# Side-chain requirements for a nanobody against a Clp ATPase C-terminal domain

A surface that mixes exposed hydrocarbon with charged side chains sets a binder two tasks: it must cover the nonpolar groups, and it must compensate each polar group that it takes out of water. The site considered here, on a Clp ATPase C-terminal domain-containing protein from Leptotrichia wadei, poses both across its N-terminal segment and neighbouring helices.

Target sequence: MIEFSHLNKKDLSQIVDLMLIEVNKTLSKKEIDLAVSDAAKEFLTEEGYDGVMGVRPLRRVIEQQIRNNVTDFHLENLDAKHLIADLEDGVLVIKEKS

Starting nanobody (VHH): QVQLQESGGGLVQAGGSLRLSCAASGNNIVAIAMGWYRQAPGKEREFVASISLSRSTNYADSVKGRFTISRDNAKNTVYLQMNSLKPEDTAVYYCAVEALHLDDFGDEEYYWGQGTQVTVSS

Computed backbone of the complex, before any changes:
């Protein structure tokens, strides 16, 4: 069994960046781009961290908080192309980037 | 699906230096941690050094100050610079990689290299 050090928040932040690039590749096929605020990224990093489970919760958090919410927003706002994920009152929200 | 290519071992005199390399390749993977273990004949495999994606390092006490681990994230390659080598460092050195596949929801996967012999003569 490999026993490396636990990933720290800096490692998780870099993994979040890589996962968001994958999300944006999918969105670009619909001519949509998604920015993620620093606050939203910190939220994703903290919600996705589990000292026991490693990065496994992060994948679920990205699916639930990003992919599903962008899909829902897009269905209600078909003309919005430049989106941002932001943190408002402890809840991640998708909105059109001003 | 991750393949590891190791190099850099050999025979060296005590006090000498060697540099080990290990390159990880695969589709849509990130090496979230990379490192080295070693195994001397008749002993259990032991941790030597590791480096995380953000380059946070960890070393076994027996190699601190003599070995330096580094990585090139563009090439998914880890390096172990081994200085001031001692006969006690003689072992097969195994590259170890913890990989994450970015395009599926699978768990982290762990990969071992074939091993590289390092022999330090007195």
């Amino acid at each position: 069994m490999i026993e490396f050090s636990h990933l720290n928040k800096k490692d998780l932040s870099q993994i979040v960046d890589l996962m968001l690039i994958e999300v944006n590749k999918t969105l670009s096929k619909k001519e949509i781009d998604l920015a993620v605020s620093d606050a939203a990224k910190e939220f994703l990093t903290e919600e996705g961290y589990d000292g026991v489970m490693g990065v496994r919760p992060l994948r679920r958090v990205i699916e639930q908080q990003i992919r599903n919410n962008v899909t829902d927003f897009h269905l209600e706002n078909l003309d919005a192309k430049h989106l941002i994920a932001d943190l408002e009152d402890g809840v991640l929200v998708i909105k059109e980037k001003s | 699906q991750v393949q590891l290519q190791e190099s850099g071992g050999g025979l060296v005199q005590a006090g000498g230096s060697l540099r080990l390399s290990c390159a990880a390749s695969g589709n849509n993977i990130v090496a979230i941690a990379m490192g080295w273990y070693r195994q001397a004949p008749g002993k259990e495999r032991e941790f030597v050094a590791s480096i995380s994606l953000s380059r946070s390092t960890n070393y076994a006490d027996s190699v601190k100050g003599r070995f330096t681990i580094s990585r090139d994230n563009a090439k998914n390659t880890v390096y172990l610079q081994m200085n001031s080598l001692k006969p006690e460092d003689t072992a097969v050195y195994y590259c170890a990689v913890e990989a994450l596949h970015l395009d599926d929801f699978g768990d982290e996967e762990y990969y071992w290299g074939q091993g590289t012999q390092v022999t330090v003569s007195s």

Numbering is sequential along each chain and follows no antibody scheme. Replacements are always in the nanobody, and each step is compared with the current lead, the best design so far. All structures and outcomes are computed: each verdict comes from a modelled interface, and none from an experiment.

## 1. Positions 54 and 96

With lysine in place of Ser54 and phenylalanine in place of Ala96, the design ranks far lower. In the lead, Ser54 of CDR2 lies against target Lys10 and hydrogen-bonds to target Asp11 through both backbone and side chain. Ala96 of CDR3 meets target Ile2 and Phe4. The variant cannot be placed reliably, so crowding by either larger residue is only an inference.

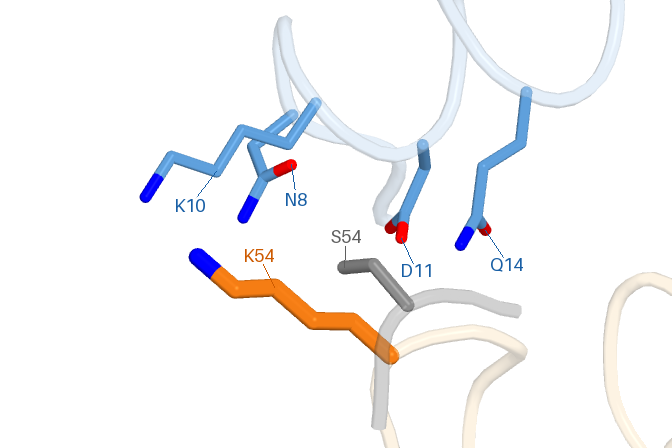
Lysine in place of Ser54 near target Lys10 and Asp11, with the old side chain gray, the new one orange and target residues blue. Each close-up shows one of several predicted models, with close polar atoms joined by dashes; the text counts only contacts that most of the models share.

## 2. Positions 35, 54 and 106

Leucine in place of Gly35, asparagine in place of Ser54 and serine in place of Gly106 give a poorer predicted binder. Gly35 of CDR1 originally grazes target Phe4, and the backbone of Gly106 in CDR3 bonds to target Arg59. No dependable complex emerges. Leucine may lack room, or asparagine may fail to reproduce serine's bonding to target Asp11.

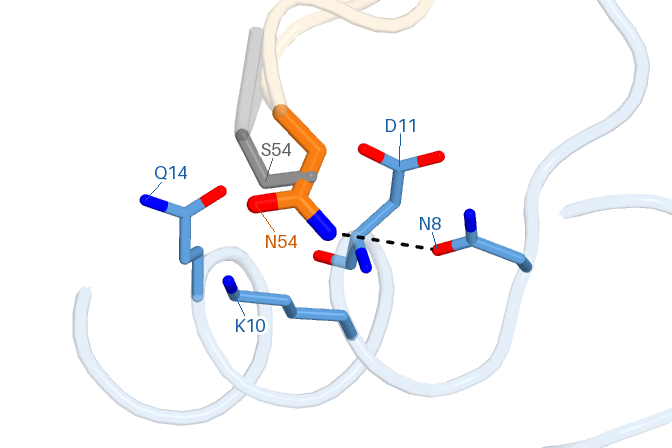
Asparagine in place of Ser54, with target Asn8, Lys10, Asp11 and Gln14.

## 3. Positions 107, 110 and 111

Asparagine in place of Asp107, histidine in place of Tyr110 and phenylalanine in place of Tyr111 are predicted to be tolerated, leaving the rank about level. Neutralising position 107 removes its salt bridge to target Arg56, and His101 loses its backbone bond to target Arg59. The new rings keep much the same contact with target Ile2. The salt bridge thus seems dispensable, perhaps because water competes for these charges. The starting design remains the lead.

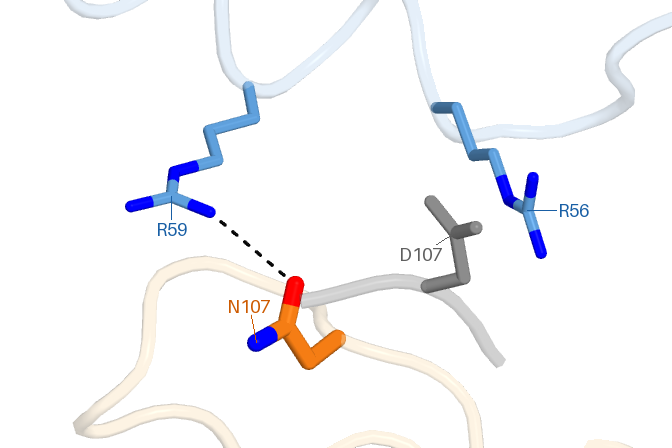
Asparagine in place of Asp107, with target Arg56 and Arg59.

## 4. Positions 32, 97 and 105

The design ranks much lower with glutamate in place of Ile32, proline in place of Val97 and tyrosine in place of Phe105. Ile32 of CDR1 covers target Leu7 and Ile15, a nonpolar patch where a carboxylate would be costly to bury. Proline may distort the strand entering CDR3, while Phe105 originally rests against target Glu63. With no trustworthy placement, these effects cannot be separated.

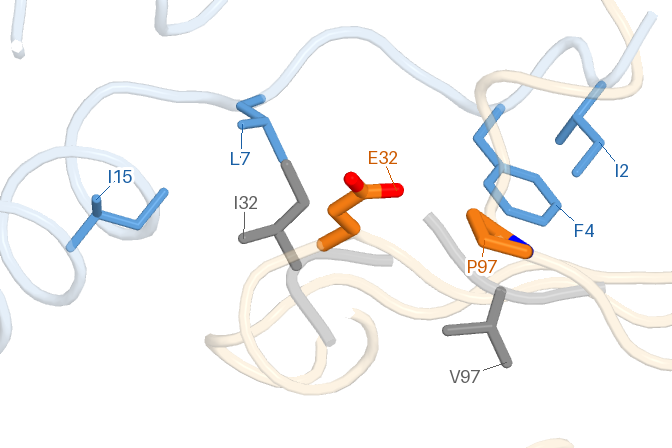
Glutamate in place of Ile32 and proline in place of Val97, laid onto the earlier design's pose near target Ile2, Phe4, Leu7 and Ile15.

## 5. Positions 52 and 54

Alanine in place of Ser52 and glycine in place of Ser54 are predicted to be damaging. Both serines hydrogen-bond to target Asp11, and neither replacement has a hydroxyl. The variant's position is uncertain, but leaving that carboxylate short of partners is a plausible cause.

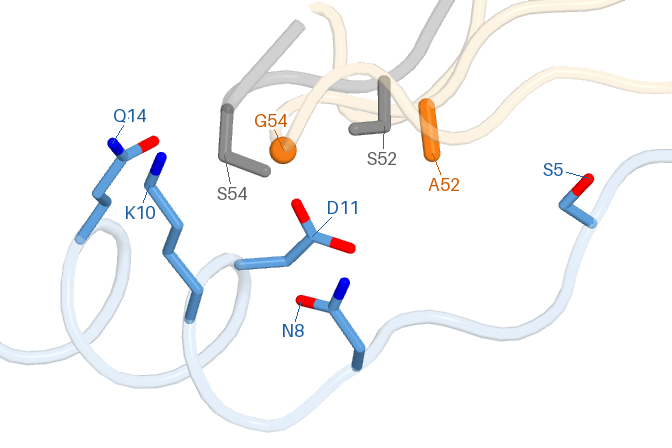
Alanine in place of Ser52 and glycine in place of Ser54, with target Asn8, Lys10 and Asp11.

## 6. Positions 53 and 54

A variant with methionine in place of Leu53 and glycine in place of Ser54 ranks lower. Leu53 normally leans on target Gln14 while its backbone bonds to target Asp11. The model settles on no clear arrangement; greater flexibility and the missing hydroxyl may both loosen this turn of CDR2.

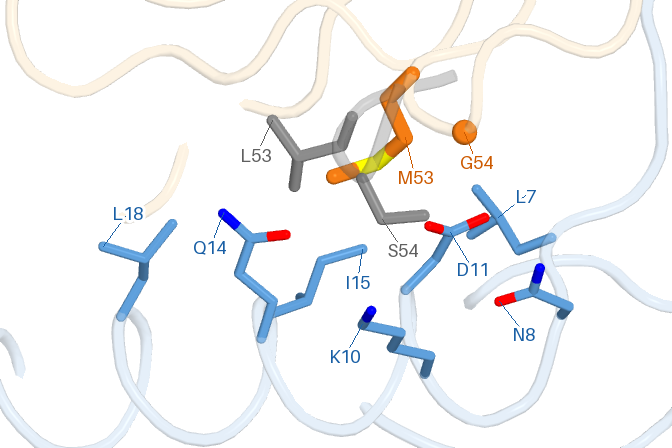
Methionine in place of Leu53 and glycine in place of Ser54, with target Asp11, Gln14 and Leu18.

## 7. Positions 100, 105 and 106

Alanine in place of Leu100, tyrosine in place of Phe105 and leucine in place of Gly106 make a poorer predicted binder. In the lead, Leu100 spans target Val55 and Arg59, and alanine would offer them much less surface. The other replacements alter residues facing target Glu63 and Arg59. The complex is too uncertain to assign the loss to any one change.

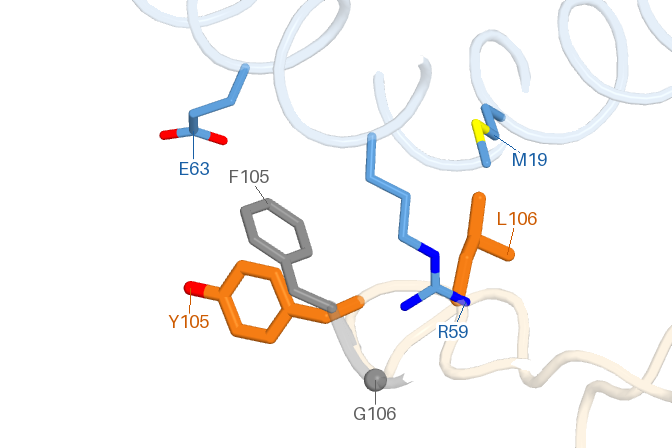
Leucine in place of Gly106 and tyrosine in place of Phe105, laid onto the earlier design's pose near target Met19, Arg59 and Glu63.

## 8. Positions 33 and 110

With isoleucine in place of Ala33 and arginine in place of Tyr110, the design ranks higher and becomes the current lead. Alanine meets only target Phe4, whereas isoleucine also reaches target Ser5 and Leu7, apparently filling spare nonpolar space. Tyrosine rests on target Ile2; arginine bonds to that residue's backbone, forms a salt bridge with target Glu3 and lies against Phe4. Ala96 and Trp112 lose contact with target Ile2. Either replacement could account for the gain.

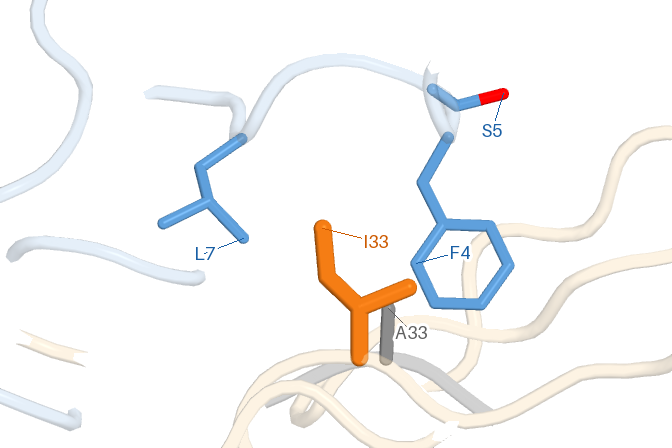
Isoleucine in place of Ala33, with target Phe4, Ser5 and Leu7.

## 9. Positions 29, 59 and 104

Phenylalanine in place of Ile29, glutamine in place of Tyr59 and glutamate in place of Asp104 are predicted to be advantageous, and all are carried forward. None of the old residues has a stable target contact. Phe29 also has none, and Gln59 only brushes target Ile2. Glu104, however, forms a salt bridge with target Arg67 and a backbone bond to target Arg59, so its extra methylene may supply useful reach. Framework Phe47 and CDR2 Asn58 also engage target Glu3, while Leu102 loses contact with target Glu22.

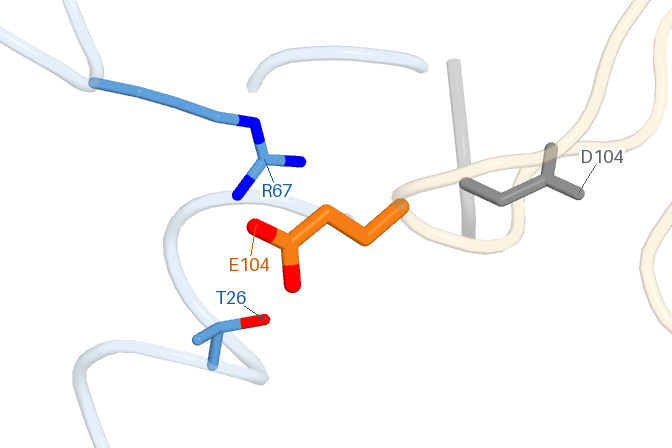
Glutamate in place of Asp104, with target Thr26 and Arg67.

## 10. Positions 35, 56 and 102

Alanine in place of Gly35, aspartate in place of Ser56 and alanine in place of Leu102 produce a much poorer predicted binder. Shortening position 102 gives up contact with target Leu18, and position 56 stays peripheral, near target Asn8. The nanobody shifts: Ala35 and framework Tyr37 meet target Ile2, and Tyr37 leaves target Phe4. Even a methyl group at 35 may disturb the seating of that ring.

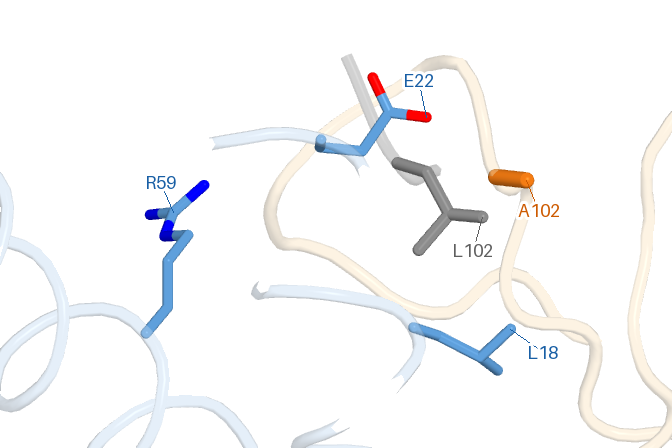
Alanine in place of Leu102, with target Leu18, Glu22 and Arg59.

## 11. Positions 28, 98 and 102

The rank is far lower with threonine in place of Asn28, leucine in place of Glu98 and phenylalanine in place of Leu102. Position 28 remains marginal. Leu98 gains firmer contact with target Ile2 and Phe4, and Phe102 extends from target Leu18 to Met19 and Glu22. Yet Phe47 loses target Glu3 and Phe4, and Ile33 loses target Ser5. The added nonpolar contact seems to come at the expense of the existing fit.

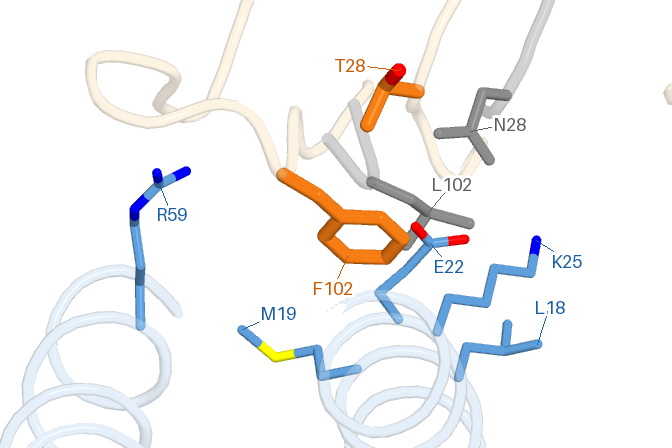
Phenylalanine in place of Leu102 and threonine in place of Asn28, with target Leu18, Met19, Glu22 and Lys25.

## 12. Positions 28, 52 and 100

Tyrosine in place of Asn28, lysine in place of Ser52 and valine in place of Leu100 are predicted to be severely damaging. Asn28 is peripheral, but Ser52 bonds to target Asp11, and Leu100 now contacts target Met19 and Val55. No reliable structure results. Lysine may be too long for serine's place despite its complementary charge, and valine too short for leucine's.

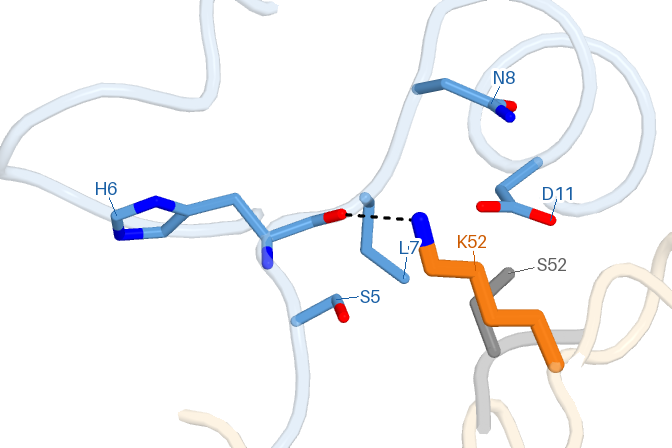
Lysine in place of Ser52, with target Leu7, Asn8 and Asp11.

## 13. Positions 28, 106 and 108

Aspartate in place of Asn28, leucine in place of Gly106 and isoleucine in place of Glu108 yield a better predicted binder, which becomes the current lead. Asp28 has no lasting target contact. Position 106 trades a backbone bond to target Arg59 for contact with target Met19 and Glu22. Ile108 gives up glutamate's bond to the backbone of target Val55 but still covers that valine, now with hydrocarbon. Leu100 moves from target Val55 toward Leu18, and Glu98 engages target Phe4 and Ser5.

Better nonpolar coverage is a likely explanation. Leu106 also appears in the lower-ranking variant of step 7, so its effect must be read with the accompanying replacements.

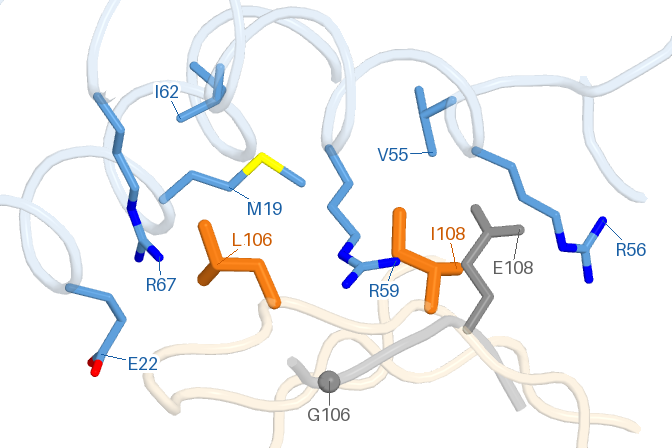
Isoleucine in place of Glu108 and leucine in place of Gly106, with target Met19, Glu22, Val55 and Arg59.

## 14. Positions 35, 50 and 96

With lysine in place of Gly35, tyrosine in place of Ser50 and tyrosine in place of Ala96, the design ranks far lower. All three small residues border target Phe4, and Ser50 also bonds to the backbone of target Glu3. Lys35 and Tyr50 make only glancing contacts, and Tyr96 meets target Ile2. Ile33, Tyr37 and Phe47 all lose target Phe4, suggesting that the added bulk fills the space its ring needs.

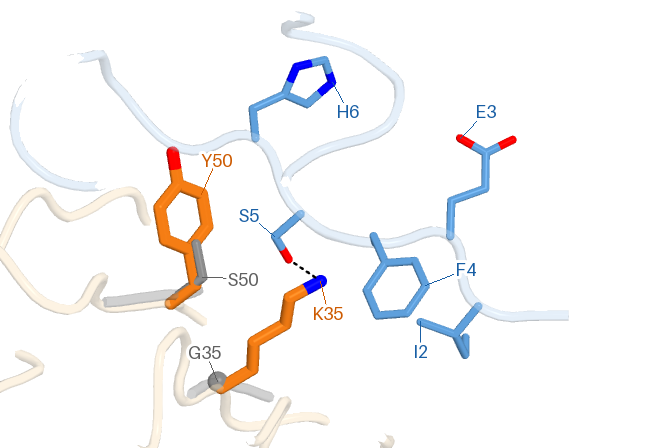
Tyrosine in place of Ser50 and lysine in place of Gly35, with target Glu3, Phe4 and His6.

## 15. Positions 53, 54 and 98

Asparagine in place of Leu53, glutamate in place of Ser54 and isoleucine in place of Glu98 are predicted to be highly damaging. Asn53 and Glu54 hydrogen-bond to target Gln14, but neither retains a bond to target Asp11, and Glu54 brings a like charge beside it. Ile98 still touches target Phe4 but lacks glutamate's bond to target Ser5 and salt bridge to target Arg56. The new bonds apparently do not repay these losses.

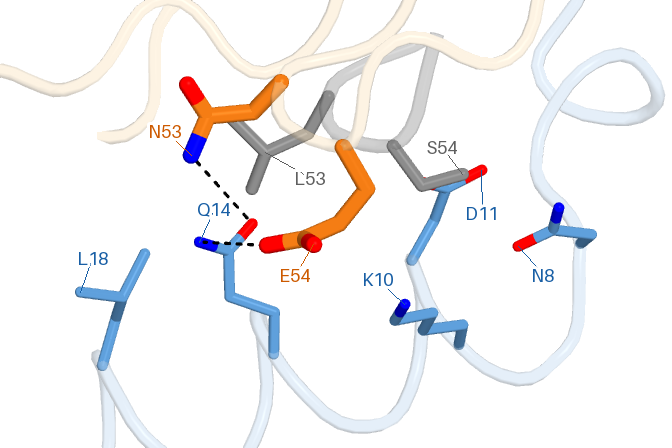
Glutamate in place of Ser54 and asparagine in place of Leu53, with target Lys10, Asp11 and Gln14.

## 16. Positions 53, 100 and 103

A far poorer predicted binder results from phenylalanine in place of Leu53, valine in place of Leu100 and glutamate in place of Asp103. The variant has no well-defined placement. An aromatic ring may fit badly against target Gln14, and valine may fall short of target Leu18 and Met19. Asp103 only skims target Glu22, so its contacts explain little.

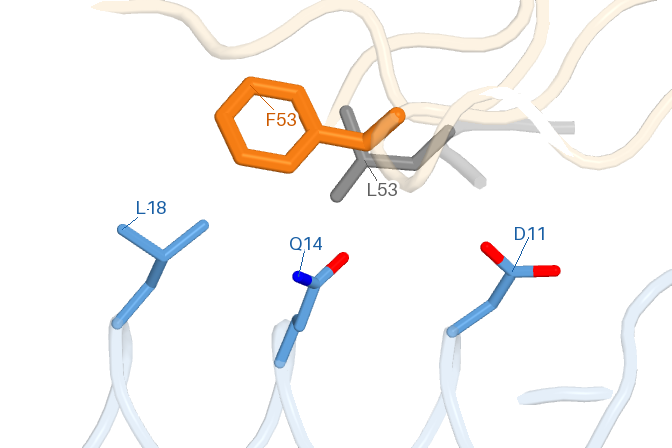
Phenylalanine in place of Leu53, with target Asp11, Gln14 and Leu18.

## 17. Positions 35, 52 and 53

Proline in place of Gly35, alanine in place of Ser52 and valine in place of Leu53 give a design that ranks lower. Positions 52 and 53 remain near target Asp11 but no longer hydrogen-bond to it. Pro35 meets target Glu3, while Ile33 and Tyr37 lose target Phe4. New contacts from Phe47 and Ser50 to target His6 seem insufficient compensation.

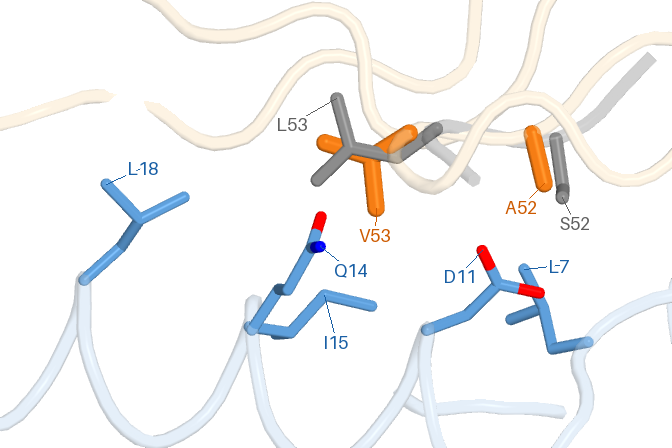
Valine in place of Leu53 and alanine in place of Ser52, with target Leu7, Asp11 and Gln14.

## 18. Positions 30, 106 and 108

The design ranks much lower with serine in place of Val30, isoleucine in place of Leu106 and arginine in place of Ile108. Serine retains little of valine's contact with target Leu18. Ile106 leaves target Met19 and Glu22, perhaps because it branches closer to the backbone. Arg108 still meets target Val55 but adds positive charge to an arginine-rich region. The nanobody shifts, and Phe47, Ser50 and Asn58 lose their hold on target Glu3.

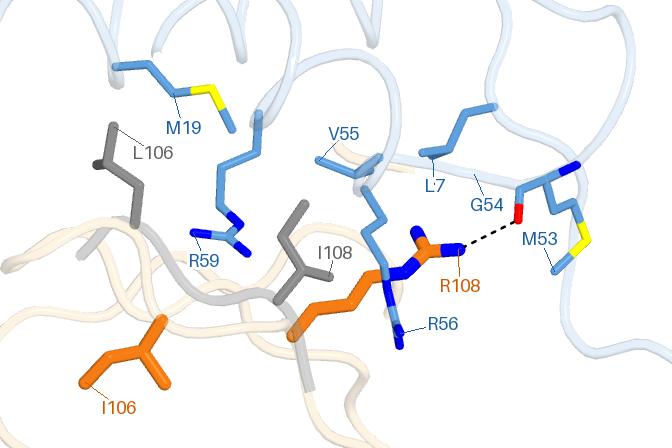
Arginine in place of Ile108 and isoleucine in place of Leu106, with target Met19, Val55, Arg56 and Arg59.

## The resulting design

The best design is that of step 13, which retains the replacements of steps 8 and 9. It ranks far higher than the start, and its interface is predicted with confidence.

Final sequence: QVQLQESGGGLVQAGGSLRLSCAASGNDFVAIIMGWYRQAPGKEREFVASISLSRSTNQADSVKGRFTISRDNAKNTVYLQMNSLKPEDTAVYYCAVEALHLDEFLDIERYWGQGTQVTVSS

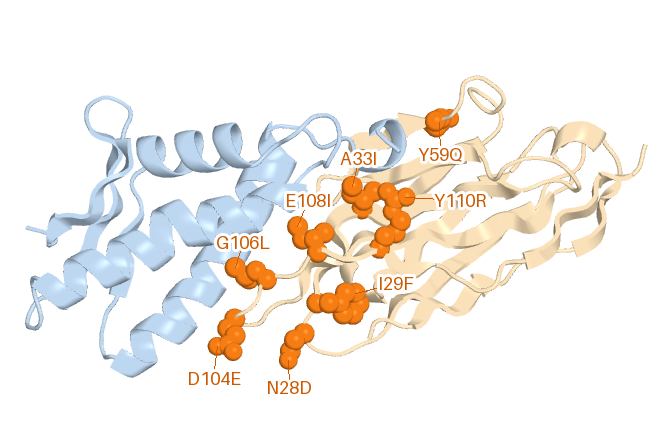
The final complex, with the target pale blue, the nanobody pale orange and side chains that differ from the start as orange spheres.

## What the target asks of a binder

Because replacements are made in groups, preferences at single positions are inferences.

Around target Phe4, the predictions favor a pocket lined by the binder's Ile33, Tyr37 and Phe47, with small residues at 35, 50 and 96. Glu98 and Arg110 border the ring and bond to target Ser5. At target Asp11, they favor serines at binder positions 52 and 54, flanking Leu53; every variant that alters this turn ranks lower.

Over target Ile15, Leu18, Met19, Glu22 and Val55, the favored binder side chains are aliphatic: Val30, Ile32, Leu100, Leu102, Leu106 and Ile108. Acidic residues suit the target's nearby arginines, although individual pairings are changeable: in the final model Glu98 pairs with target Arg56 and Asp107 with target Arg59, while Glu104 holds target Arg67 through a backbone bond.

The predictions argue against crowding the pocket for target Phe4, giving up hydrogen bonds to target Asp11, and shortening or charging the binder's aliphatic residues. New contacts do not appear to help when they displace these features.